A tryptophan in a loop, flanked by other aromatic residues, is the most distinctive feature of this site on a zinc-ribbon domain containing protein from Burkholderiales. The binder is an antibody Fv. All structures and binding effects described here are computed, and none has been measured.

Target sequence: MSTLIDRTKWSDASRRSSGHYDAQATEYEGIRCQCRKCTRSFVFSAEEQKTTYEVEKRFVWYLPKYCKECIDGD

Starting design: VH: QVQLVQSGAEVKKPGSSVKVSCKASGYTFGEYMIHWVRQAPGQGLEWIGWIFPGFDDTEYNEKFKGKATITADESTNTAYMELSSLRSEDTAVYYCARKDPVTYSMYWGQGTLVTVSS VL: DIQMTQSPSTLSASVGDRVTITCRSSQSLRQGNIKSLLEWYQQKPGKAPKLLIYKISNLQSGVPARFSGSGSGTEFTLTISSLQPDDFATYYCFQNGPRLSTFGQGTKVEVK

Co-folded model of the target and the binder:
Amino acid sequence: MSTLIDRTKWSDASRRSSGHYDAQATEYEGIRCQCRKCTRSFVFSAEEQKTTYEVEKRFVWYLPKYCKECIDGD
Amino acid sequence: QVQLVQSGAEVKKPGSSVKVSCKASGYTFGEYMIHWVRQAPGQGLEWIGWIFPGFDDTEYNEKFKGKATITADESTNTAYMELSSLRSEDTAVYYCARKDPVTYSMYWGQGTLVTVSS
Amino acid sequence: DIQMTQSPSTLSASVGDRVTITCRSSQSLRQGNIKSLLEWYQQKPGKAPKLLIYKISNLQSGVPARFSGSGSGTEFTLTISSLQPDDFATYYCFQNGPRLSTFGQGTKVEVK
Repeated sequence: MSTLIDRTKWSDASRRSSGHYDAQATEYEGIRCQCRKCTRSFVFSAEEQKTTYEVEKRFVWYLPKYCKECIDGD
Repeated sequence: QVQLVQSGAEVKKPGSSVKVSCKASGYTFGEYMIHWVRQAPGQGLEWIGWIFPGFDDTEYNEKFKGKATITADESTNTAYMELSSLRSEDTAVYYCARKDPVTYSMYWGQGTLVTVSS
Repeated sequence: DIQMTQSPSTLSASVGDRVTITCRSSQSLRQGNIKSLLEWYQQKPGKAPKLLIYKISNLQSGVPARFSGSGSGTEFTLTISSLQPDDFATYYCFQNGPRLSTFGQGTKVEVK
């Protein structure tokens, strides 16, 4: 999957309210997050971001709260 | 044109709960977050959390997890904040606010005074 | 998560003084392509806060040019170049993050 940003596939809300997202960015970059259950650091990958923002249409400031281990270990 | 009208002042006893409403008009309710902020008498501003009504997504300041519950009703264009297990230190003015997506200026509600007295 | 610490907590000044208020974040406001926005608010007693500066250094429409903002990394400043009578108020920095947001504790600017 390409990591290139296709802003035409963002939700309308994301396009209007993208002030938290670098306007000059051309590619998604992995974002280091901290799990709110186990406190370990994990990466919200470029590929995951593309799916989340362009396919699932979640707002472009969405960041996951939990690592995959803690979500699966509910 | 954007307006946020909050419910009226409340006087509550310790241990009870309160639900403050924030009715929005002048914009598409589901497309913007509503933030909640409080200010105790003579104290600074504290960010409580937000709700994004169109995505049914919320976020809370850790200090308020388990204390505040933020909800919204898109059919009435109203956001709510419920505070549980009230204590005297919860006495404050509670504001709802929506950010302008271009300028990031907040459109503030008028504030709701919640007084918790024994 | 991100803490915002203002200094000073209280500042006594006279009309005409140059006033500088500092806000420091506990960590960088940028993470890859996603960033927190740094804002400054003015608040007078009994009123909701008023936006002065957004995105570190952008002056909000209707705000006098004597207000300016600057900073990078973890340190940010609000400057009033020549304090006017209308500027005696409390000032807050605000970290407007993609998930979490945090106010600084505030700086009261009062007449000397």

Numbering is sequential along each chain and follows no antibody scheme. Binder residues are marked VH or VL, and unmarked residues are the target's. Each mutant is built on and compared with the template, the best design so far.

## Mutant 1

Q: VL Arg99 in CDR-L3 packs against Trp61 and Leu63, close to Arg36 and Lys65. What does VL p.Arg99Gln do?

A: It is predicted to improve binding and becomes the template. The glutamine still rests on Leu63 and hydrogen-bonds to its backbone. Removing a positive charge beside Arg36 and Lys65 probably relieves repulsion.

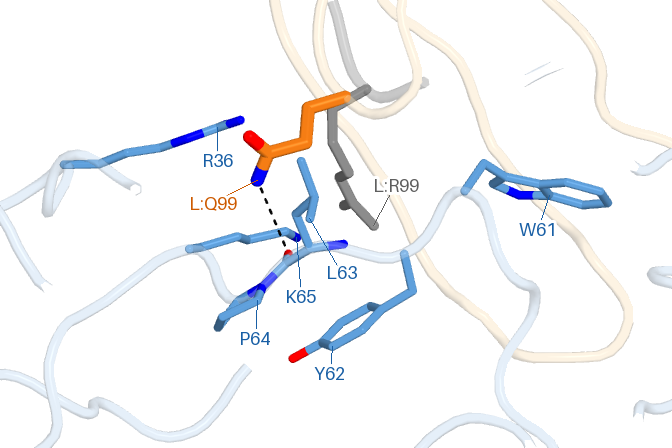
VL p.Arg99Gln with Arg36, Trp61, Leu63 and Lys65; close-ups show the old side chain in gray, the new in orange and target residues in blue. Dashes in these pictures mark polar contacts in a single prediction; the text goes by what most predictions agree on, which may be fewer bonds.

## Mutant 2

Q: VH Phe55 lies against Phe59, and VL Ile34 against Tyr21, Ile31 and Leu63. How do VH p.Phe55Val and VL p.Ile34Thr fare together?

A: They come out far behind in the prediction. No reliable bound arrangement emerges, so new contacts cannot be read. Shrinking both hydrophobic side chains may weaken the packing, but their effects are inseparable.

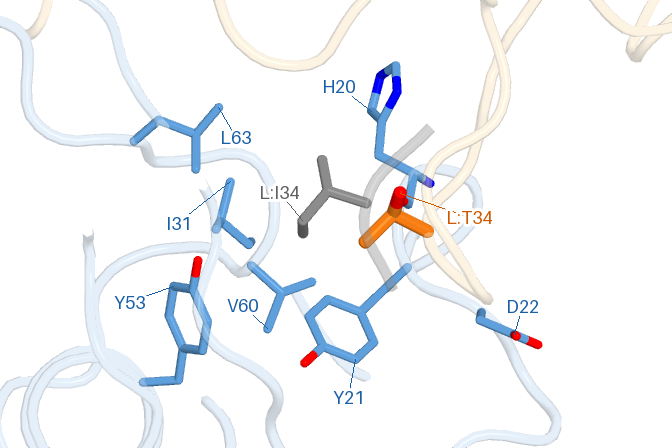
VL p.Ile34Thr laid onto the template's pose, with Tyr21, Ile31 and Leu63.

## Mutant 3

Q: VH Pro101 in CDR-H3 touches Ser17, while VL Leu100 only grazes Arg36. What follows from VH p.Pro101Phe with VL p.Leu100Gln?

A: The calculation favors the pair, and both enter the template. The phenylalanine keeps Ser17 and reaches His20 and Phe59, while the glutamine has no lasting contact. Added aromatic packing is a plausible cause, though neither edit is tried alone.

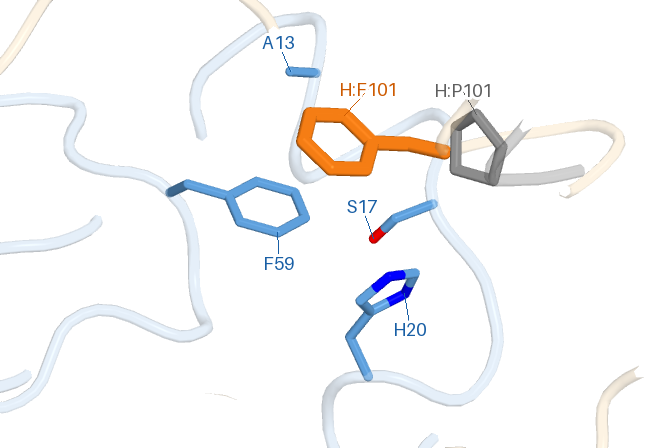
VH p.Pro101Phe with Ser17, His20 and Phe59.

## Mutant 4

Q: The backbone of VH Thr58 hydrogen-bonds to Lys65. VL Lys35 touches Gly19, and its backbone bonds to His20 and Trp61. What is expected of VH p.Thr58Asp with VL p.Lys35Ile?

A: Predicted binding is about the same, and the template stays. The isoleucine packs against Asp22 instead of Gly19. The backbone bonds survive at both positions, which may explain the tolerance.

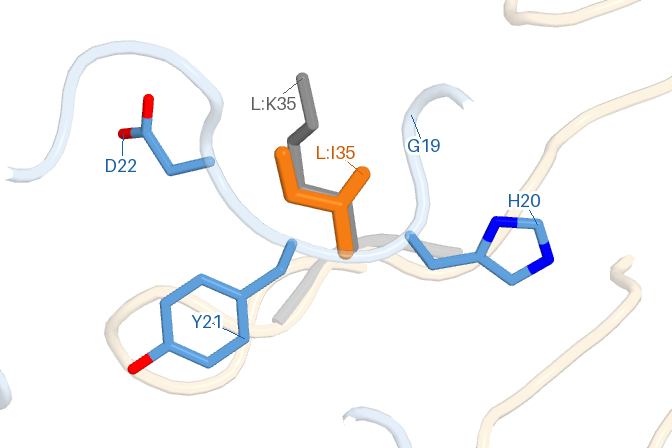
VL p.Lys35Ile with Gly19, His20 and Asp22.

## Mutant 5

Q: VH Phe55 now leans on Arg58, and VH Thr58 holds Lys65 through its backbone. What if VH p.Phe55Thr accompanies VH p.Thr58Asp?

A: This mutant is expected to reduce affinity. The aspartate forms a salt bridge with Lys65, but VH Asp57 loses its own, and the new threonine only brushes Phe59. Since the aspartate is tolerated in mutant 4, losing the ring is the likelier cost.

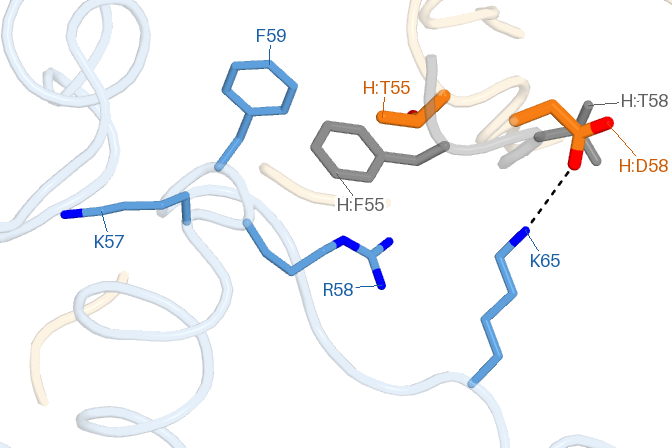
VH p.Phe55Thr and VH p.Thr58Asp with Arg58, Phe59 and Lys65.

## Mutant 6

Q: VL Lys35 in CDR-L1 contacts Gly19, His20 and Trp61. What does VL p.Lys35Ile do alone?

A: It comes out level in the prediction and is not adopted. The isoleucine again meets Asp22 and preserves the backbone bonds, suggesting that the lysine's charge is dispensable.

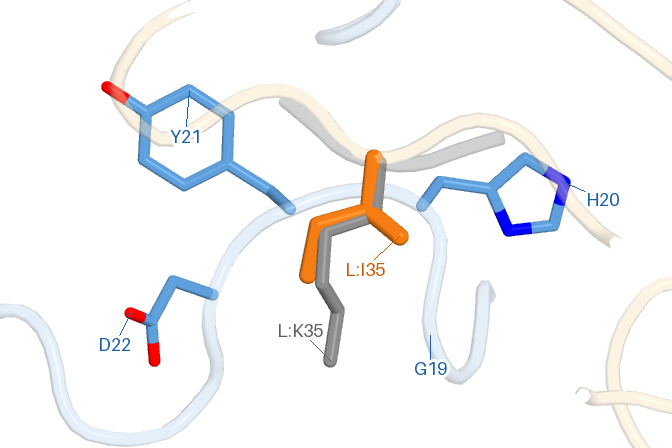
VL p.Lys35Ile with Gly19, His20, Tyr21 and Asp22.

## Mutant 7

Q: VH Glu59 in CDR-H2 forms a salt bridge with Arg36. How does VH p.Glu59Ala compare?

A: The calculation sees little difference, so the glutamate stays. The alanine makes no steady contact. The bridge may be worth little, as is common for charges exposed to water, or a bridge regained between VH Glu31 and Arg16 may compensate.

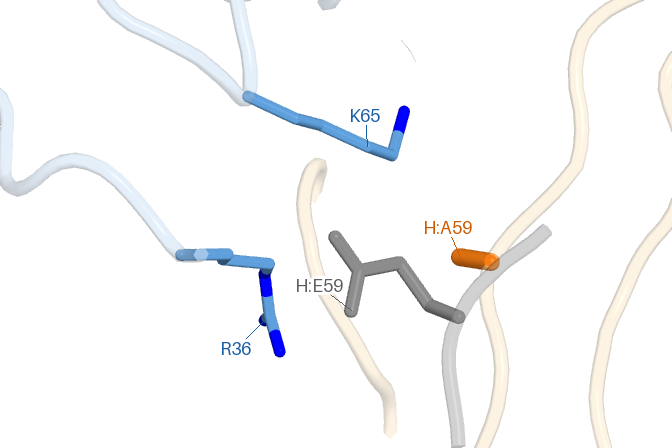
VH p.Glu59Ala with Arg36 and Lys65.

## Mutant 8

Q: VL Ser36 sits at the very edge of Trp61. What is the effect of VL p.Ser36Asn?

A: The edit is predicted to impair binding. The asparagine touches Trp61 just as lightly, so the contacts do not explain the loss.

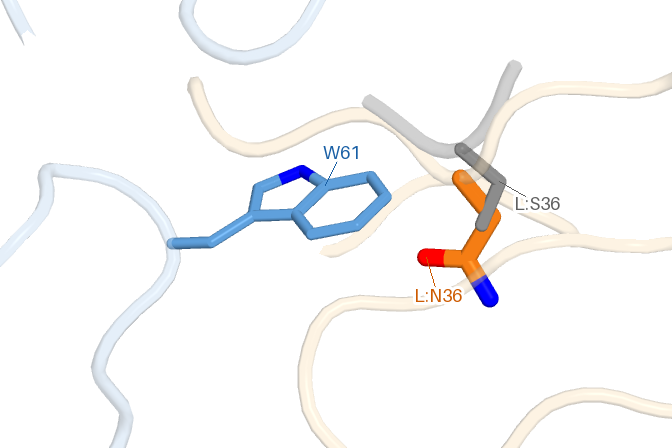
VL p.Ser36Asn with Trp61.

## Mutant 9

Q: VH Tyr104 hydrogen-bonds to Ser18 and packs against His20. VL Asn33 bonds to Tyr21 and the backbones of Asp22 and Glu27. Where do VH p.Tyr104Ile and VL p.Asn33Ser leave the design?

A: It falls behind in the prediction. The isoleucine scarcely reaches Ser18. The serine keeps the Asp22 backbone bond and some Tyr21 packing, but no longer bonds to Tyr21 or Glu27. Either loss of polar contacts could be responsible.

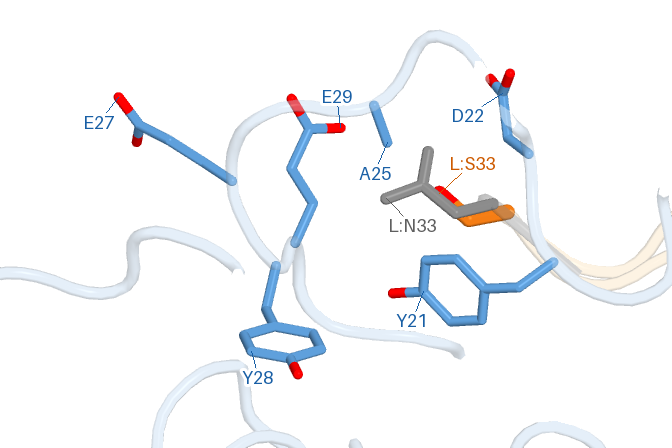
VL p.Asn33Ser with Tyr21, Asp22 and Glu27.

## Mutant 10

Q: VH Lys99 in CDR-H3 has no steady partner, and VL Lys35 contacts Gly19, His20 and Trp61. What comes of VH p.Lys99Tyr with VL p.Lys35Ile?

A: The combination is expected to enhance affinity and becomes the template. The tyrosine packs against His20 and Trp61 and hydrogen-bonds to His20, while the isoleucine behaves as before. Because the VL edit alone is neutral, the gain probably comes from a ring that engages both aromatics and offers a hydroxyl.

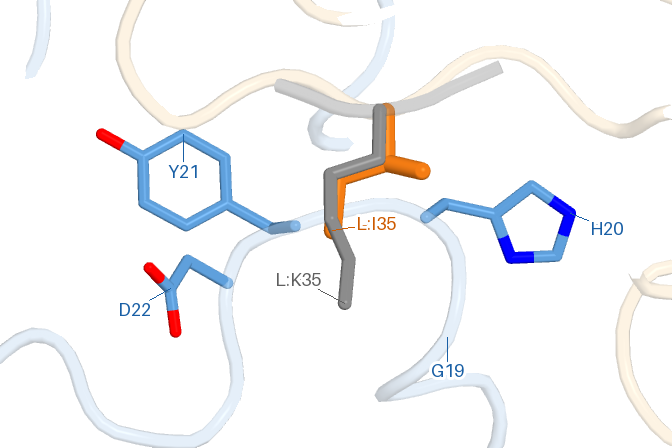
VL p.Lys35Ile with Gly19, His20 and Asp22.

## Mutant 11

Q: VH Thr58 bonds to Lys65 by its backbone, and VH Tyr99 engages His20 and Trp61. How do VH p.Thr58Ile and VH p.Tyr99Arg perform?

A: They are disfavored by the calculation. The isoleucine retains the backbone bond, but the arginine finds no stable partner. The missing tyrosine contacts are the likelier explanation.

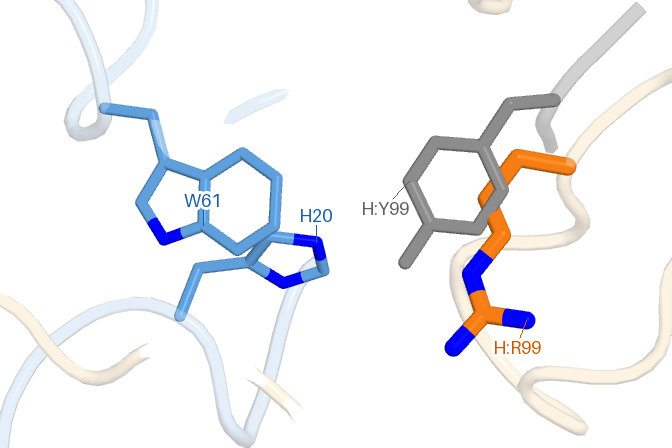
VH p.Tyr99Arg with His20 and Trp61.

## Mutant 12

Q: VL Ile35 packs against Asp22, with backbone bonds to His20 and Trp61. VL Pro98 rests on Trp61 and Leu63. What happens with VL p.Ile35His and VL p.Pro98Tyr?

A: A large drop in affinity is predicted. The histidine keeps only the His20 backbone bond, and the tyrosine reaches the same partners as the proline. VL Arg30 and VL Asn33 stop packing against Asp22, so one or both rings may displace CDR-L1.

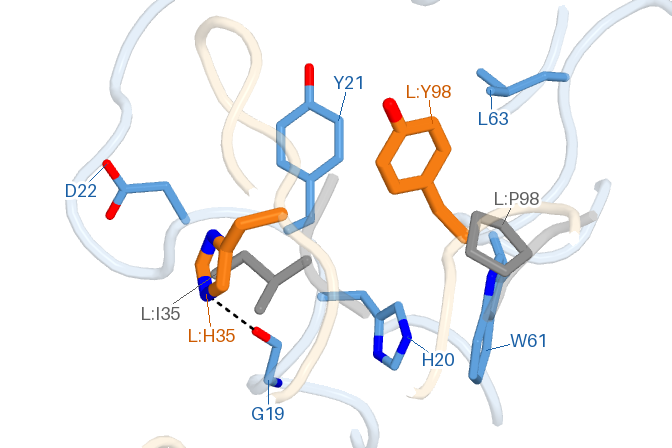
VL p.Ile35His and VL p.Pro98Tyr with His20, Asp22, Trp61 and Leu63.

## Mutant 13

Q: VL Ile35 adjoins Asp22, and VL Leu37 packs against His20 and Trp61. What do VL p.Ile35Arg and VL p.Leu37Ala do?

A: They are predicted to impair binding. The arginine gains a salt bridge with Asp22 but loses the backbone bond to Trp61, and the alanine hardly reaches His20. The new bridge apparently cannot repay the lost contacts.

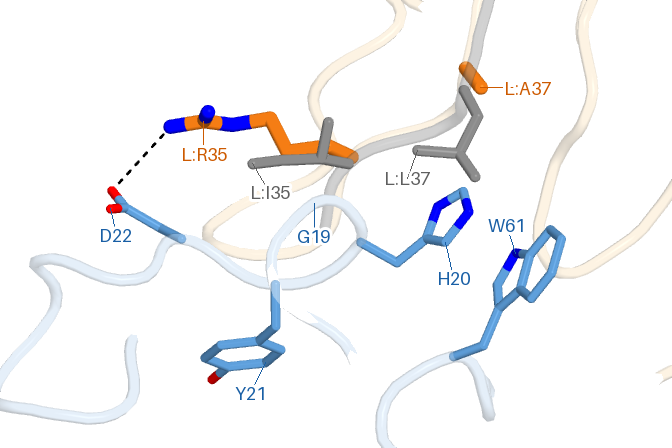
VL p.Ile35Arg and VL p.Leu37Ala with His20, Asp22 and Trp61.

## Mutant 14

Q: VL Leu29 in CDR-L1 makes no lasting target contact. How does VL p.Leu29Ile fare?

A: It comes out behind in the prediction. The isoleucine also stays clear of the target, leaving no direct explanation. Its branching near the backbone might alter the loop's shape.

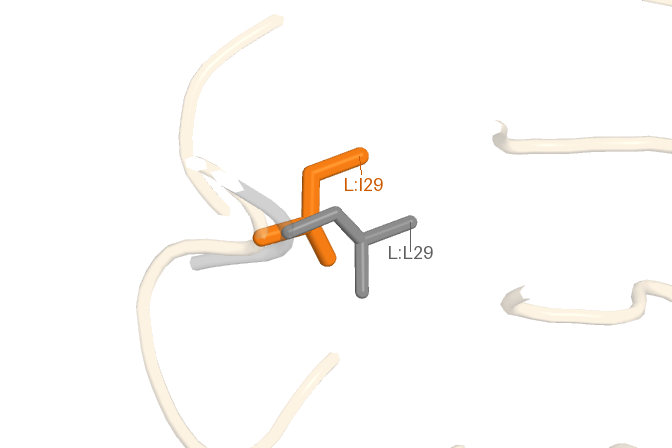
VL p.Leu29Ile, with no target residue near enough to draw.

## Mutant 15

Q: VH Thr103 has no steady contact, while VL Gln31 packs against Ile31 and hydrogen-bonds to the Arg32 backbone. What results from VH p.Thr103Tyr with VL p.Gln31His?

A: Affinity is expected to fall. The tyrosine finds no partner, and the histidine loses the bond and only skims Ile31. That loss may contribute, but the pair cannot establish it.

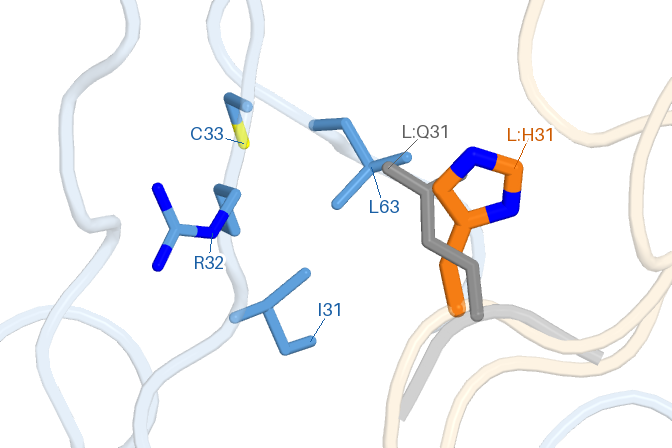
VL p.Gln31His with Ile31 and Arg32.

## Mutant 16

Q: VH Thr103 lies in CDR-H3 without a regular partner. What does VH p.Thr103Tyr do by itself?

A: The calculation disfavors it. The new ring stays off the target, while VH Tyr99 loses its His20 bond and Trp61 packing, and VH Tyr104 leaves His20. The bulk probably disturbs the loop, and could account for mutant 15 too.

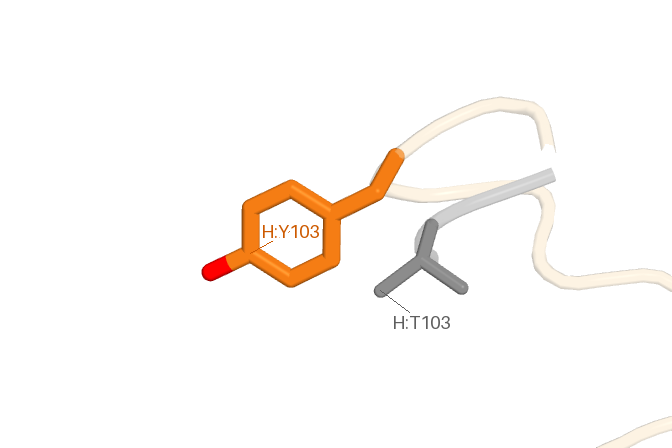
VH p.Thr103Tyr, with no target residue near enough to draw.

## Mutant 17

Q: VH Tyr99 contacts His20 and Trp61, and VL Ser36 grazes Trp61. How do VH p.Tyr99Trp and VL p.Ser36Asp compare?

A: This mutant trails the template in the prediction. The new tryptophan keeps Trp61 but loses His20, and the aspartate has no steady contact. The missing hydroxyl may matter, although replacing VL Ser36 is also costly in mutant 8.

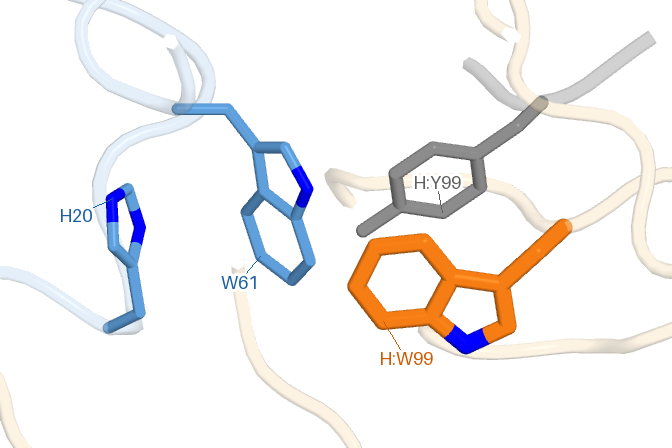
VH p.Tyr99Trp with His20 and Trp61.

## Mutant 18

Q: VH Tyr99 engages His20 and Trp61, while VL Gly97 lightly touches Trp61. What follows from VH p.Tyr99Lys with VL p.Gly97Glu?

A: They are predicted to impair binding severely. The restored lysine has no steady partner, and the glutamate adds no contact. Losing the tyrosine presumably undoes the earlier gain, and replacing glycine may additionally strain CDR-L3.

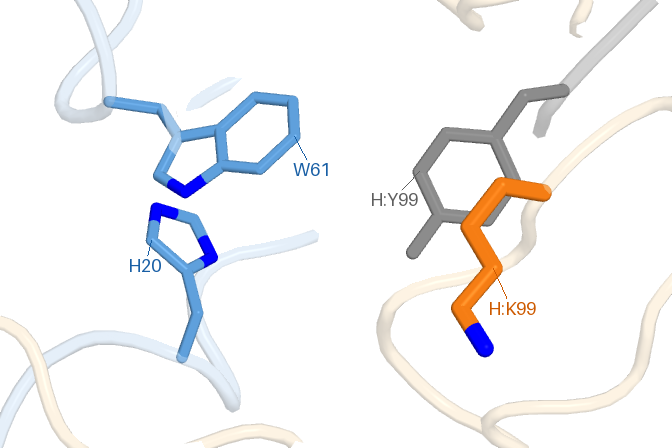
VH p.Tyr99Lys with His20 and Trp61.

## The resulting design

Mutant 10 is the best overall, far ahead of the start in the prediction and with a confidently modelled interface. It carries VH p.Lys99Tyr, VH p.Pro101Phe, VL p.Lys35Ile, VL p.Arg99Gln and VL p.Leu100Gln.

Final design: VH: QVQLVQSGAEVKKPGSSVKVSCKASGYTFGEYMIHWVRQAPGQGLEWIGWIFPGFDDTEYNEKFKGKATITADESTNTAYMELSSLRSEDTAVYYCARYDFVTYSMYWGQGTLVTVSS VL: DIQMTQSPSTLSASVGDRVTITCRSSQSLRQGNIISLLEWYQQKPGKAPKLLIYKISNLQSGVPARFSGSGSGTEFTLTISSLQPDDFATYYCFQNGPQQSTFGQGTKVEVK

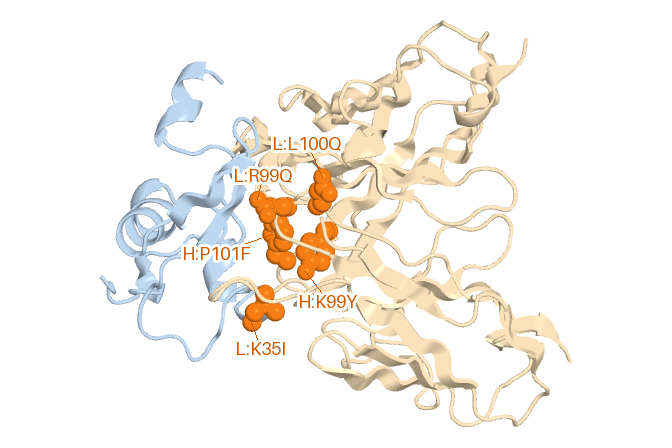
The final complex, with the target in pale blue, the binder in pale orange and side chains that differ from the start as orange spheres.

## What this target wants

The predictions favor aromatic and hydrophobic packing around His20, Phe59 and Trp61: tyrosine at VH 99, whose hydroxyl can bond to His20, phenylalanine at VH 101 and leucine at VL 37. Beside Arg36 and Lys65, they prefer neutral glutamine to arginine at VL 99.

Evidence from paired edits supports keeping VH Phe55 and VL Ile34 for packing, VH Tyr104 and VL Asn33 for hydrogen bonds, and the compact VL Gly97 and VL Pro98. VL 35 bonds through its backbone and accepts lysine or isoleucine, while VH Glu59 appears dispensable.

The calculations argue against positive side chains at VH 99, bulk at VH 103, larger residues at VL 36, isoleucine at VL 29, and giving up close packing in exchange for a salt bridge.